The site on peptide methionine sulfoxide reductase MsrA posed a mixed chemical problem: a binder had to cover aromatic rings around a cysteine while also satisfying the polar side chains and backbone of neighbouring loops. The starting point was a 76-residue minibinder that met this surface mainly with its strands. All structures and binding outcomes here were computed, with no experiment behind them.

Target sequence: MTLTQTQIREYDRRAMDTAETATATFGIGCFWGPDAQFGAIDGVVRTRVGYAGGTTLDPTYHDLGDHTEVVQVEFDPDTVTYRDLLSRIFNSHNPQHQTRTTQYQNIVFAGTEDQRAVLDEFLSTRGLTADGIGTRIEQLSRFYPAEEYHQKYKLRSVSSFMDAFAAAGYGDDELRESPIAAKLNGYAAGHDVAVAEDLSAPDRGTA

Starting binder, the initial reference: MIIEIDKKVTKEEAIKLVLEGFTAYPIHKLPNSEFFQVYDEEGNEYFVLVEEDEEGVYVDVEDGNGKQLEVLKFRR

Predicted starting complex, target first:
Amino acid sequence: MTLTQTQIREYDRRAMDTAETATATFGIGCFWGPDAQFGAIDGVVRTRVGYAGGTTLDPTYHDLGDHTEVVQVEFDPDTVTYRDLLSRIFNSHNPQHQTRTTQYQNIVFAGTEDQRAVLDEFLSTRGLTADGIGTRIEQLSRFYPAEEYHQKYKLRSVSSFMDAFAAAGYGDDELRESPIAAKLNGYAAGHDVAVAEDLSAPDRGTA
Amino acid sequence: MIIEIDKKVTKEEAIKLVLEGFTAYPIHKLPNSEFFQVYDEEGNEYFVLVEEDEEGVYVDVEDGNGKQLEVLKFRR
């Protein structure tokens, strides 16, 4: 299977044609797994991992202060809904339990009044309330991107893919923001993604 | 779900007990907690957080996809 720089550029160009996207930001433990899990979802355009929910300015992995590890998911609401993402988030953790280690806590940020209303209704249909669960429900104030080696962590372990991104001229910022990198990060973690099916297809003999 | 274990252990003893038979790499060590990347014999990835407070030692386990599995609580 060979990933080419043309495939990277064309996928990302087409993904940039998505007219309107929304953002969901949340933490459910270490952000490496959710980065891949959510990146693989059809309709997710982009992911970023980082730090949020605290007061320390300019946090780093080794000097996080009171921040939590979070994933920021940019999605096309015509393809996947915020409610769909909430289902994934709340199926991935026990909302009645909260760790004492702030870095790995469960947290959901409601970025808009509409998202808060959907979240409150979602919880209600499951017999839960924002005040009654261990999961922190907060308004997002600031998202700090994590260091580059955390971005697309699973993908970075696949040297042939990373070589293709480098050949395409992608540095760390481009890789973080790349829609195809989000999918390939999910693929590298074992998730099914449509773009991998295209990579596996043989030429039809027109060499 | 919290599964209570009627056994008094230190944080270090809980780490040894829970990670016995696994390949574990510490990722981050904090004063009252330690976080591990863990592999079973089949190569399945897990993340394990071991925490302590005055009431006990807690072990939170999540799989490699970020799904939280269970919490063990040992008495202190």

Step 1. I2->L and E62->D, placed together in the reference, left predicted binding about where it was. Binder I2 had grazed target H97, whereas leucine found no lasting partner. E62 had brushed target I28, G29 and C30, and the shorter aspartate brushed only I28 and G29. Trading such marginal contacts apparently mattered little, and neither substitution was kept.

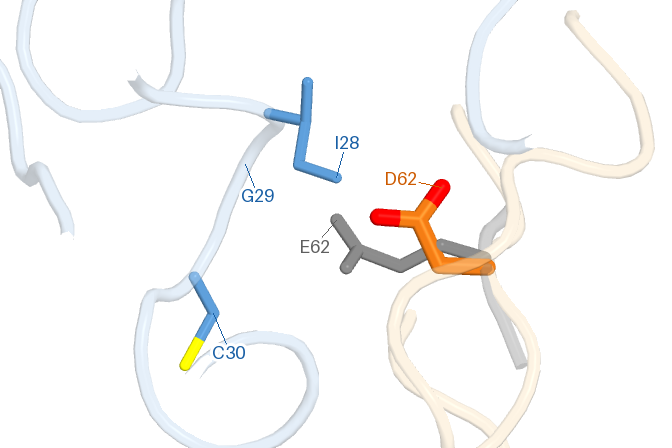
Binder E62->D beside target I28, G29 and C30, with the old side chain gray, the new one orange and target residues blue. Only one of the repeated predictions is pictured each time, with dashes for its possible hydrogen bonds; some don't hold up in repeat predictions, and the text doesn't count them.

Step 2. In the model, Y58->W with E62->R appeared to leave the binder better at binding MsrA. Both sat on strand 5. Y58 had made no consistent contact, but the larger tryptophan rested against target H97. Arginine replaced the glutamate's glancing contacts with hydrogen bonds to target N106 and the I28 backbone, suggesting that this spot suited a long donor. Binder I2 also settled against target H97, while binder D60 traded its hydrogen bond to that histidine for packing on target T99. The credit could not be divided, and the pair entered the reference.

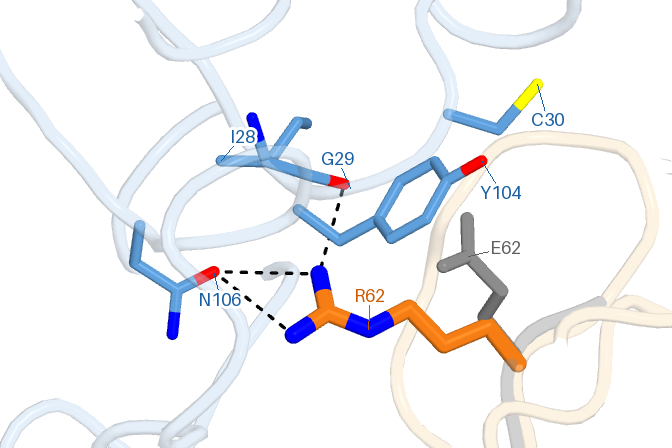
Binder E62->R with target I28, G29, C30, Y104 and N106.

Step 3. The computed outcome of F35->K was an essentially unchanged complex. On strand 3, the phenylalanine had lain against target C30 and Y104. Lysine kept only Y104, perhaps using its methylene chain in place of the ring. The reference retained F35.

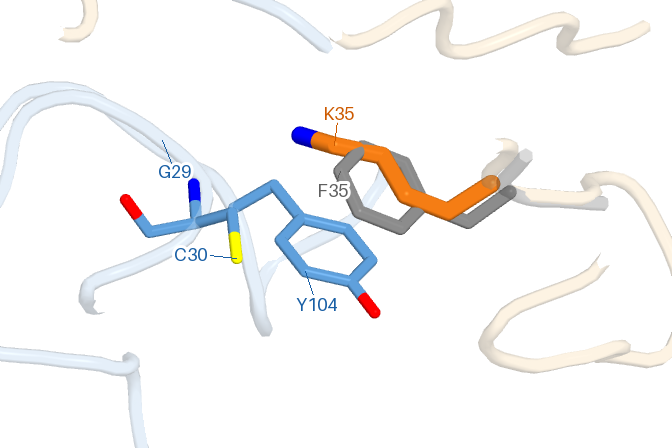
Binder F35->K near target G29, C30 and Y104.

Step 4. When E51->R was introduced, the predicted verdict was severe impairment. From strand 4, the glutamate had nestled against target T99 and R100, hydrogen bonding to the backbone of R100 and T101 and to the T101 side chain. The arginine variant could not be placed reliably on the target. Replacing an acceptor with a donor probably dismantled that network, besides bringing positive charge next to target R100. E51 stayed.

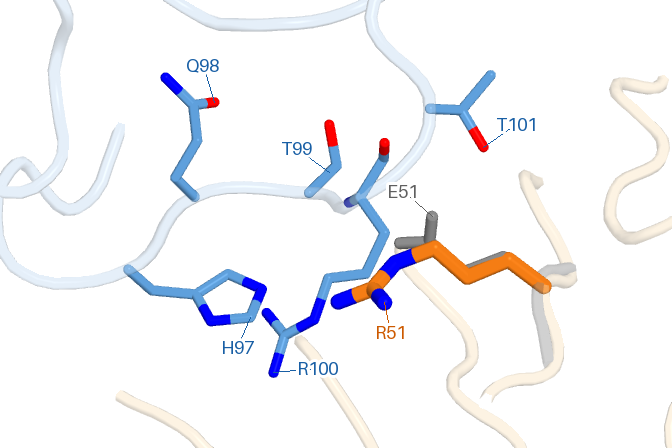
Binder E51->R, laid onto the earlier pose, with target H97, Q98, T99, R100 and T101.

Step 5. Y39->F with N65->D yielded a binder expected to grip the target more firmly than the reference. Position 39, on strand 3, had no persistent target contact in either form. At loop position 65, aspartate preserved the hydrogen bond to target H191 and the one from its own backbone to target Q37. Elsewhere, binder R62 gained packing against target I28 and G29. A carboxylate might be a better partner for the histidine, but the contacts did not establish which substitution helped. Both were carried forward.

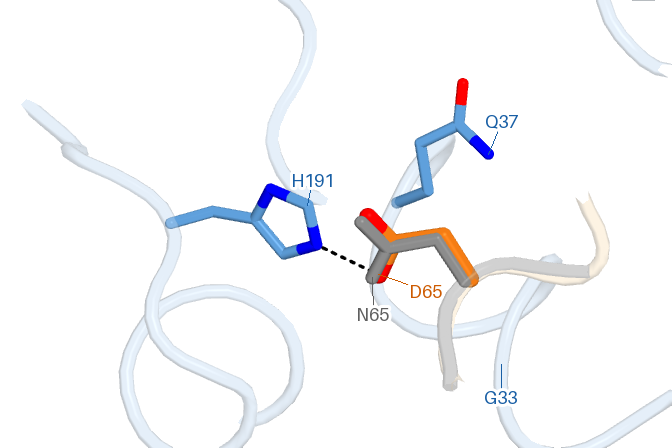
Binder N65->D with target G33, Q37 and H191.

Step 6. The change was D65->N with Q68->H, and the computed verdict was strongly destabilizing. Asparagine held target H191 but lost the backbone bond to target Q37. In the same binder loop, histidine reproduced the glutamine's contacts, packing against target H93 and bonding to the backbones of S92 and N94. Binder D60 regained its bond to target H97. The lost Q37 bond may have contributed, though the contacts hardly explained so large a drop. The pair was discarded.

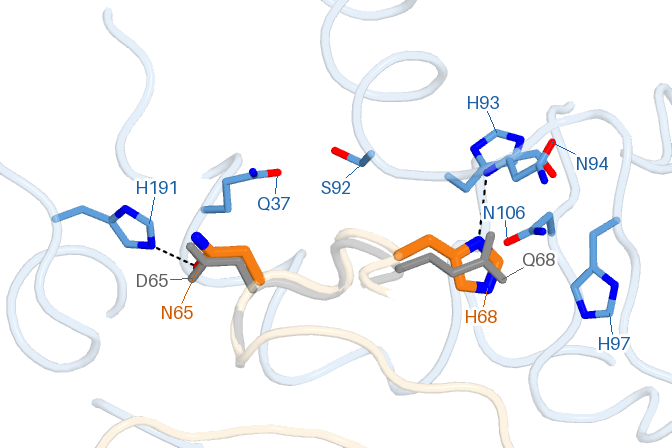
Binder Q68->H and D65->N with target Q37, S92, H93, N94 and H191.

Step 7. Placing H28->Y and F35->M in the reference produced no clear shift in predicted binding. On strand 2, H28 had hydrogen bonded to target Q103. Tyrosine instead bonded to the target's Y61 backbone and leaned on Y61, Q103 and Y104. Methionine kept target Y104 but released C30. Binder I27 gained a backbone bond to target Y61 and binder D65 packed against target Q37, while binder R62 lost target G29. The added contacts brought no net benefit, and the reference stood.

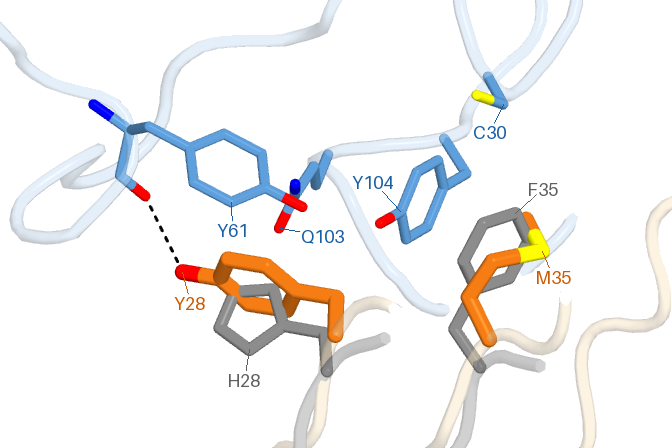
Binder H28->Y and F35->M with target C30, Y61, Q103 and Y104.

Step 8. As modelled, Q68->E appeared to leave the binder no better or worse. Glutamate, nearly the same shape as glutamine, retained the packing on target H93 and the bonds to the S92 and N94 backbones. The S92 bond ran between main chains, which may partly explain the tolerance. Q68 remained.

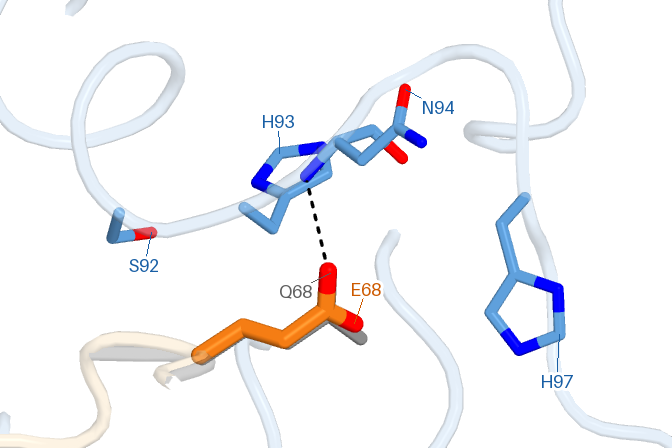
Binder Q68->E with target S92, H93, N94 and H97.

Step 9. The predicted outcome of D53->E was a less stable complex. Either acid on strand 4 lay against target R100 and formed a salt bridge with it, so the contacts gave no explanation. The extra methylene may have added flexibility or strain without buying a new interaction. Aspartate was retained.

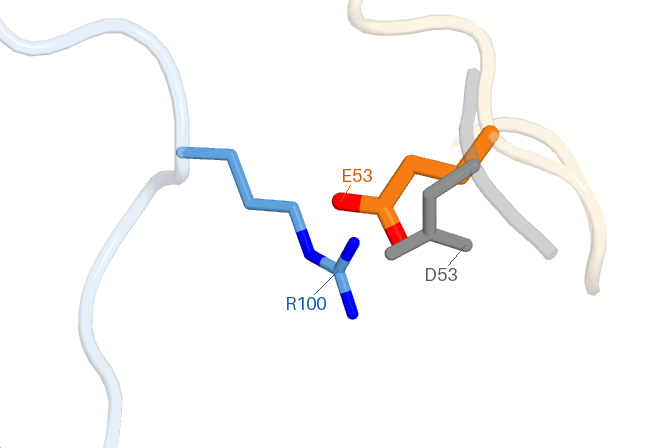
Binder D53->E beside target R100.

Step 10. With F35->W and D65->H introduced, the modelled verdict was a large impairment. Tryptophan touched target C30 and Y104 as phenylalanine had, and histidine kept the bonds to target Q37 and H191 while adding packing on H191. Binder H28 gained a bond to target Y104, and binder E55 a salt bridge to target R100. However, binder L49, D60 and R62 lost their packing against target T101, T99 and I28, respectively. The bulkier rings may have disturbed the surrounding fit, or the lost charge may have mattered. Neither was kept.

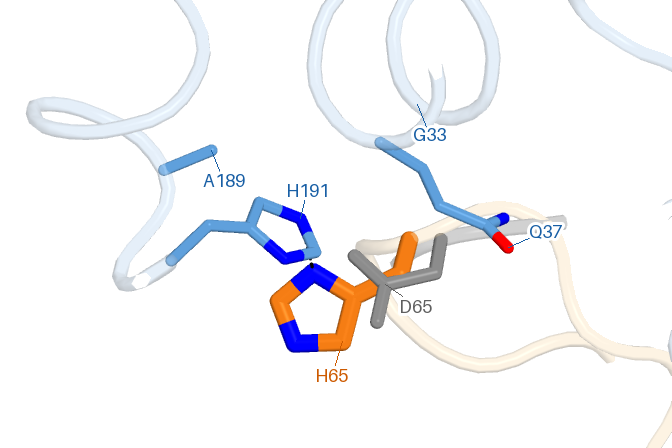
Binder D65->H with target G33, Q37, A189 and H191.

Step 11. H28->Y with F47->N gave a binder predicted to hold on about as firmly as the reference. Tyrosine again exchanged the bond to target Q103 for one to the Y61 backbone, and lay against both residues. On strand 4, F47 had covered target C30 and W32, whereas the small, polar asparagine only skimmed C30. Binder E55 and D65 gained contacts as L49 and R62 lost some. Gains and losses may have cancelled, and the reference was unchanged.

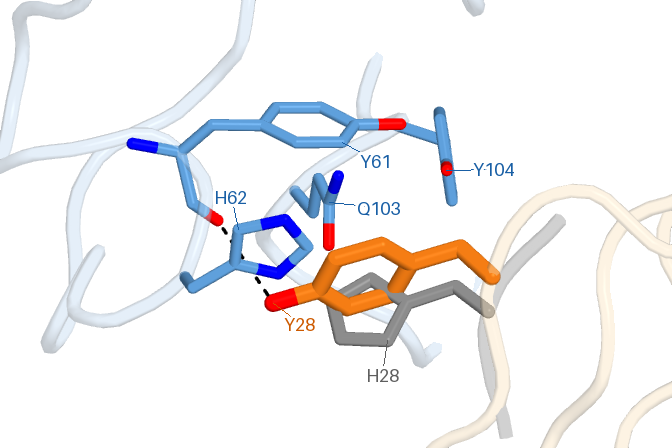
Binder H28->Y with target Y61, H62, Q103 and Y104.

Step 12. The variant carrying S33->E and D60->Y was computed to be destabilizing for binding. S33, on strand 3, had hydrogen bonded to target T101, and D60, on strand 5, had rested on target T99. The binder now adopted a different pose, with glutamate forming a salt bridge to target K154 and tyrosine meeting target W32. These plausible pairings apparently did not compensate for leaving the earlier arrangement, and both substitutions were dropped.

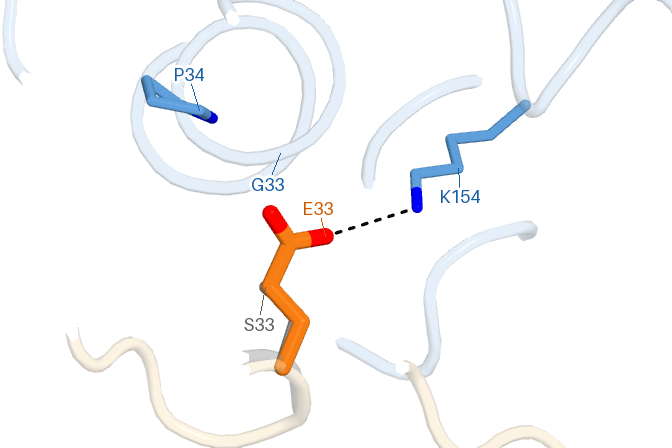
Binder S33->E, with the old binder laid onto the new pose, near target G33, P34 and K154.

Step 13. R62->K and D65->P, placed in the reference, shifted predicted binding sharply for the worse. Lysine bonded to the backbones of target I28 and S92, but lacked arginine's bond to N106 and its packing on I28 and G29. Proline, which has no backbone NH, lost target Q37 while still engaging H191. Binder F47, L49 and D60 also shed packing, although E51 gained a bond to target T99. Either substitution could have been responsible, and neither was adopted.

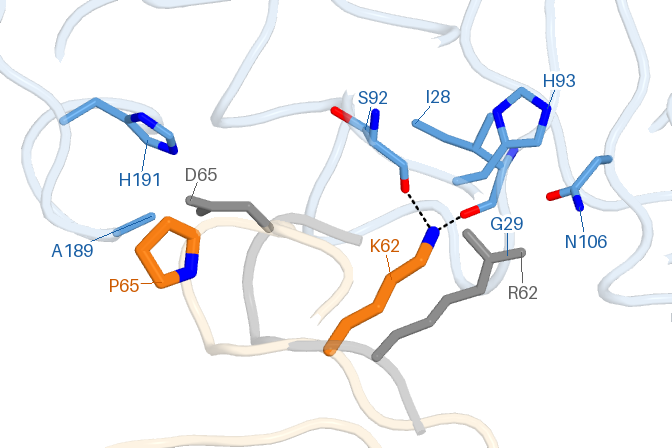
Binder R62->K and D65->P with target I28, G29, S92, N106 and H191.

Step 14. In the model, F35->M alone appeared to make the binder better at binding. Methionine kept target Y104 and gave up C30, while binder D65 gained packing on target Q37 and binder L49 lost target T101. Since lysine had also reached Y104 without benefit, the position seemed to prefer a chain both flexible and uncharged. The result also suggested that H28->Y had offset this gain in step 7. M35 joined the reference.

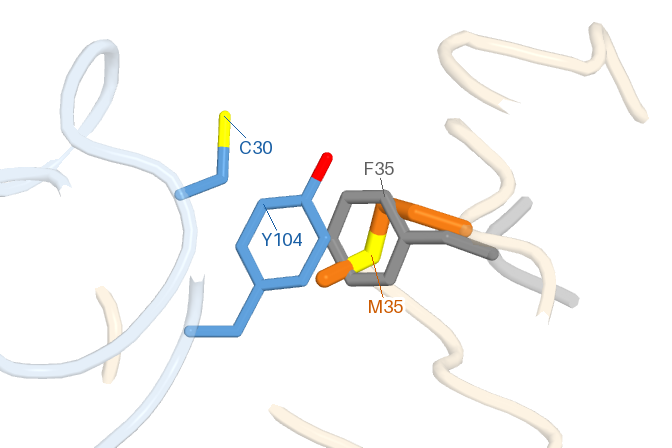
Binder F35->M with target C30 and Y104.

Step 15. The computed outcome of S33->E with Q68->E was a destabilized complex. E33 still touched target T101 but lost serine's hydrogen bond, while E68 preserved the glutamine's contacts. Binder L49 regained target T101, but binder I2 and H28 lost target H97 and Y61, respectively. Because Q68->E had been neutral on the previous reference, S33->E was the likelier cause. Neither was carried forward.

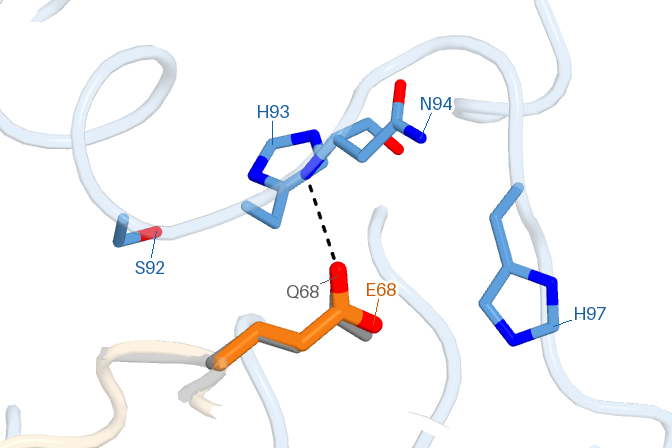
Binder Q68->E beside target S92, H93, N94 and H97.

The best design was the reference from step 14, carrying F35->M, Y39->F, Y58->W, E62->R and N65->D. Its interface was modelled with confidence, and its predicted binding was far better than that of the start.

Final binder: MIIEIDKKVTKEEAIKLVLEGFTAYPIHKLPNSEMFQVFDEEGNEYFVLVEEDEEGVWVDVRDGDGKQLEVLKFRR

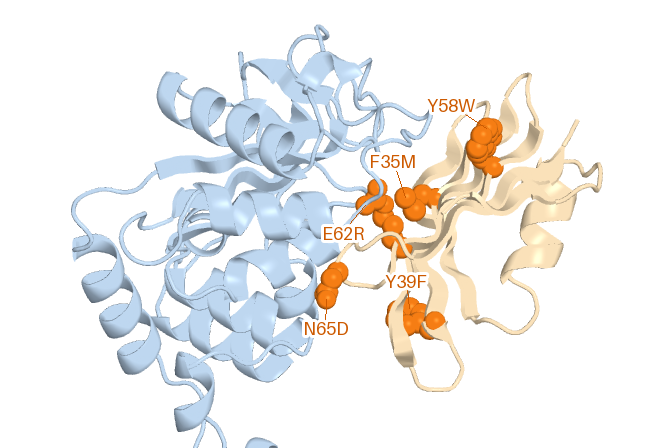
The whole final complex, with the target pale blue, the binder pale orange and side chains that differ from the start as orange spheres.

The predictions favored a binder that satisfied the target's loops: glutamate at 51 for the backbone of target R100 and T101, a short acid at 53 for the R100 charge, and a small hydroxyl at 33 for T101. They favored flexible, nonpolar methionine at 35 against target Y104. They also favored tryptophan at 58 on target H97, arginine at 62 reaching target I28 and N106, and aspartate at 65 beside target Q37 and H191, although each of these arrived in a pair. Binder I27 and F47 covered target W32, though losing F47 was tolerated alongside H28->Y, and position 68 accepted glutamine or glutamate. The predictions argued against reversing the charge at 51 or lengthening the acid at 53 and, less certainly because those substitutions were paired, against glutamate at 33 or giving up R62 or D65.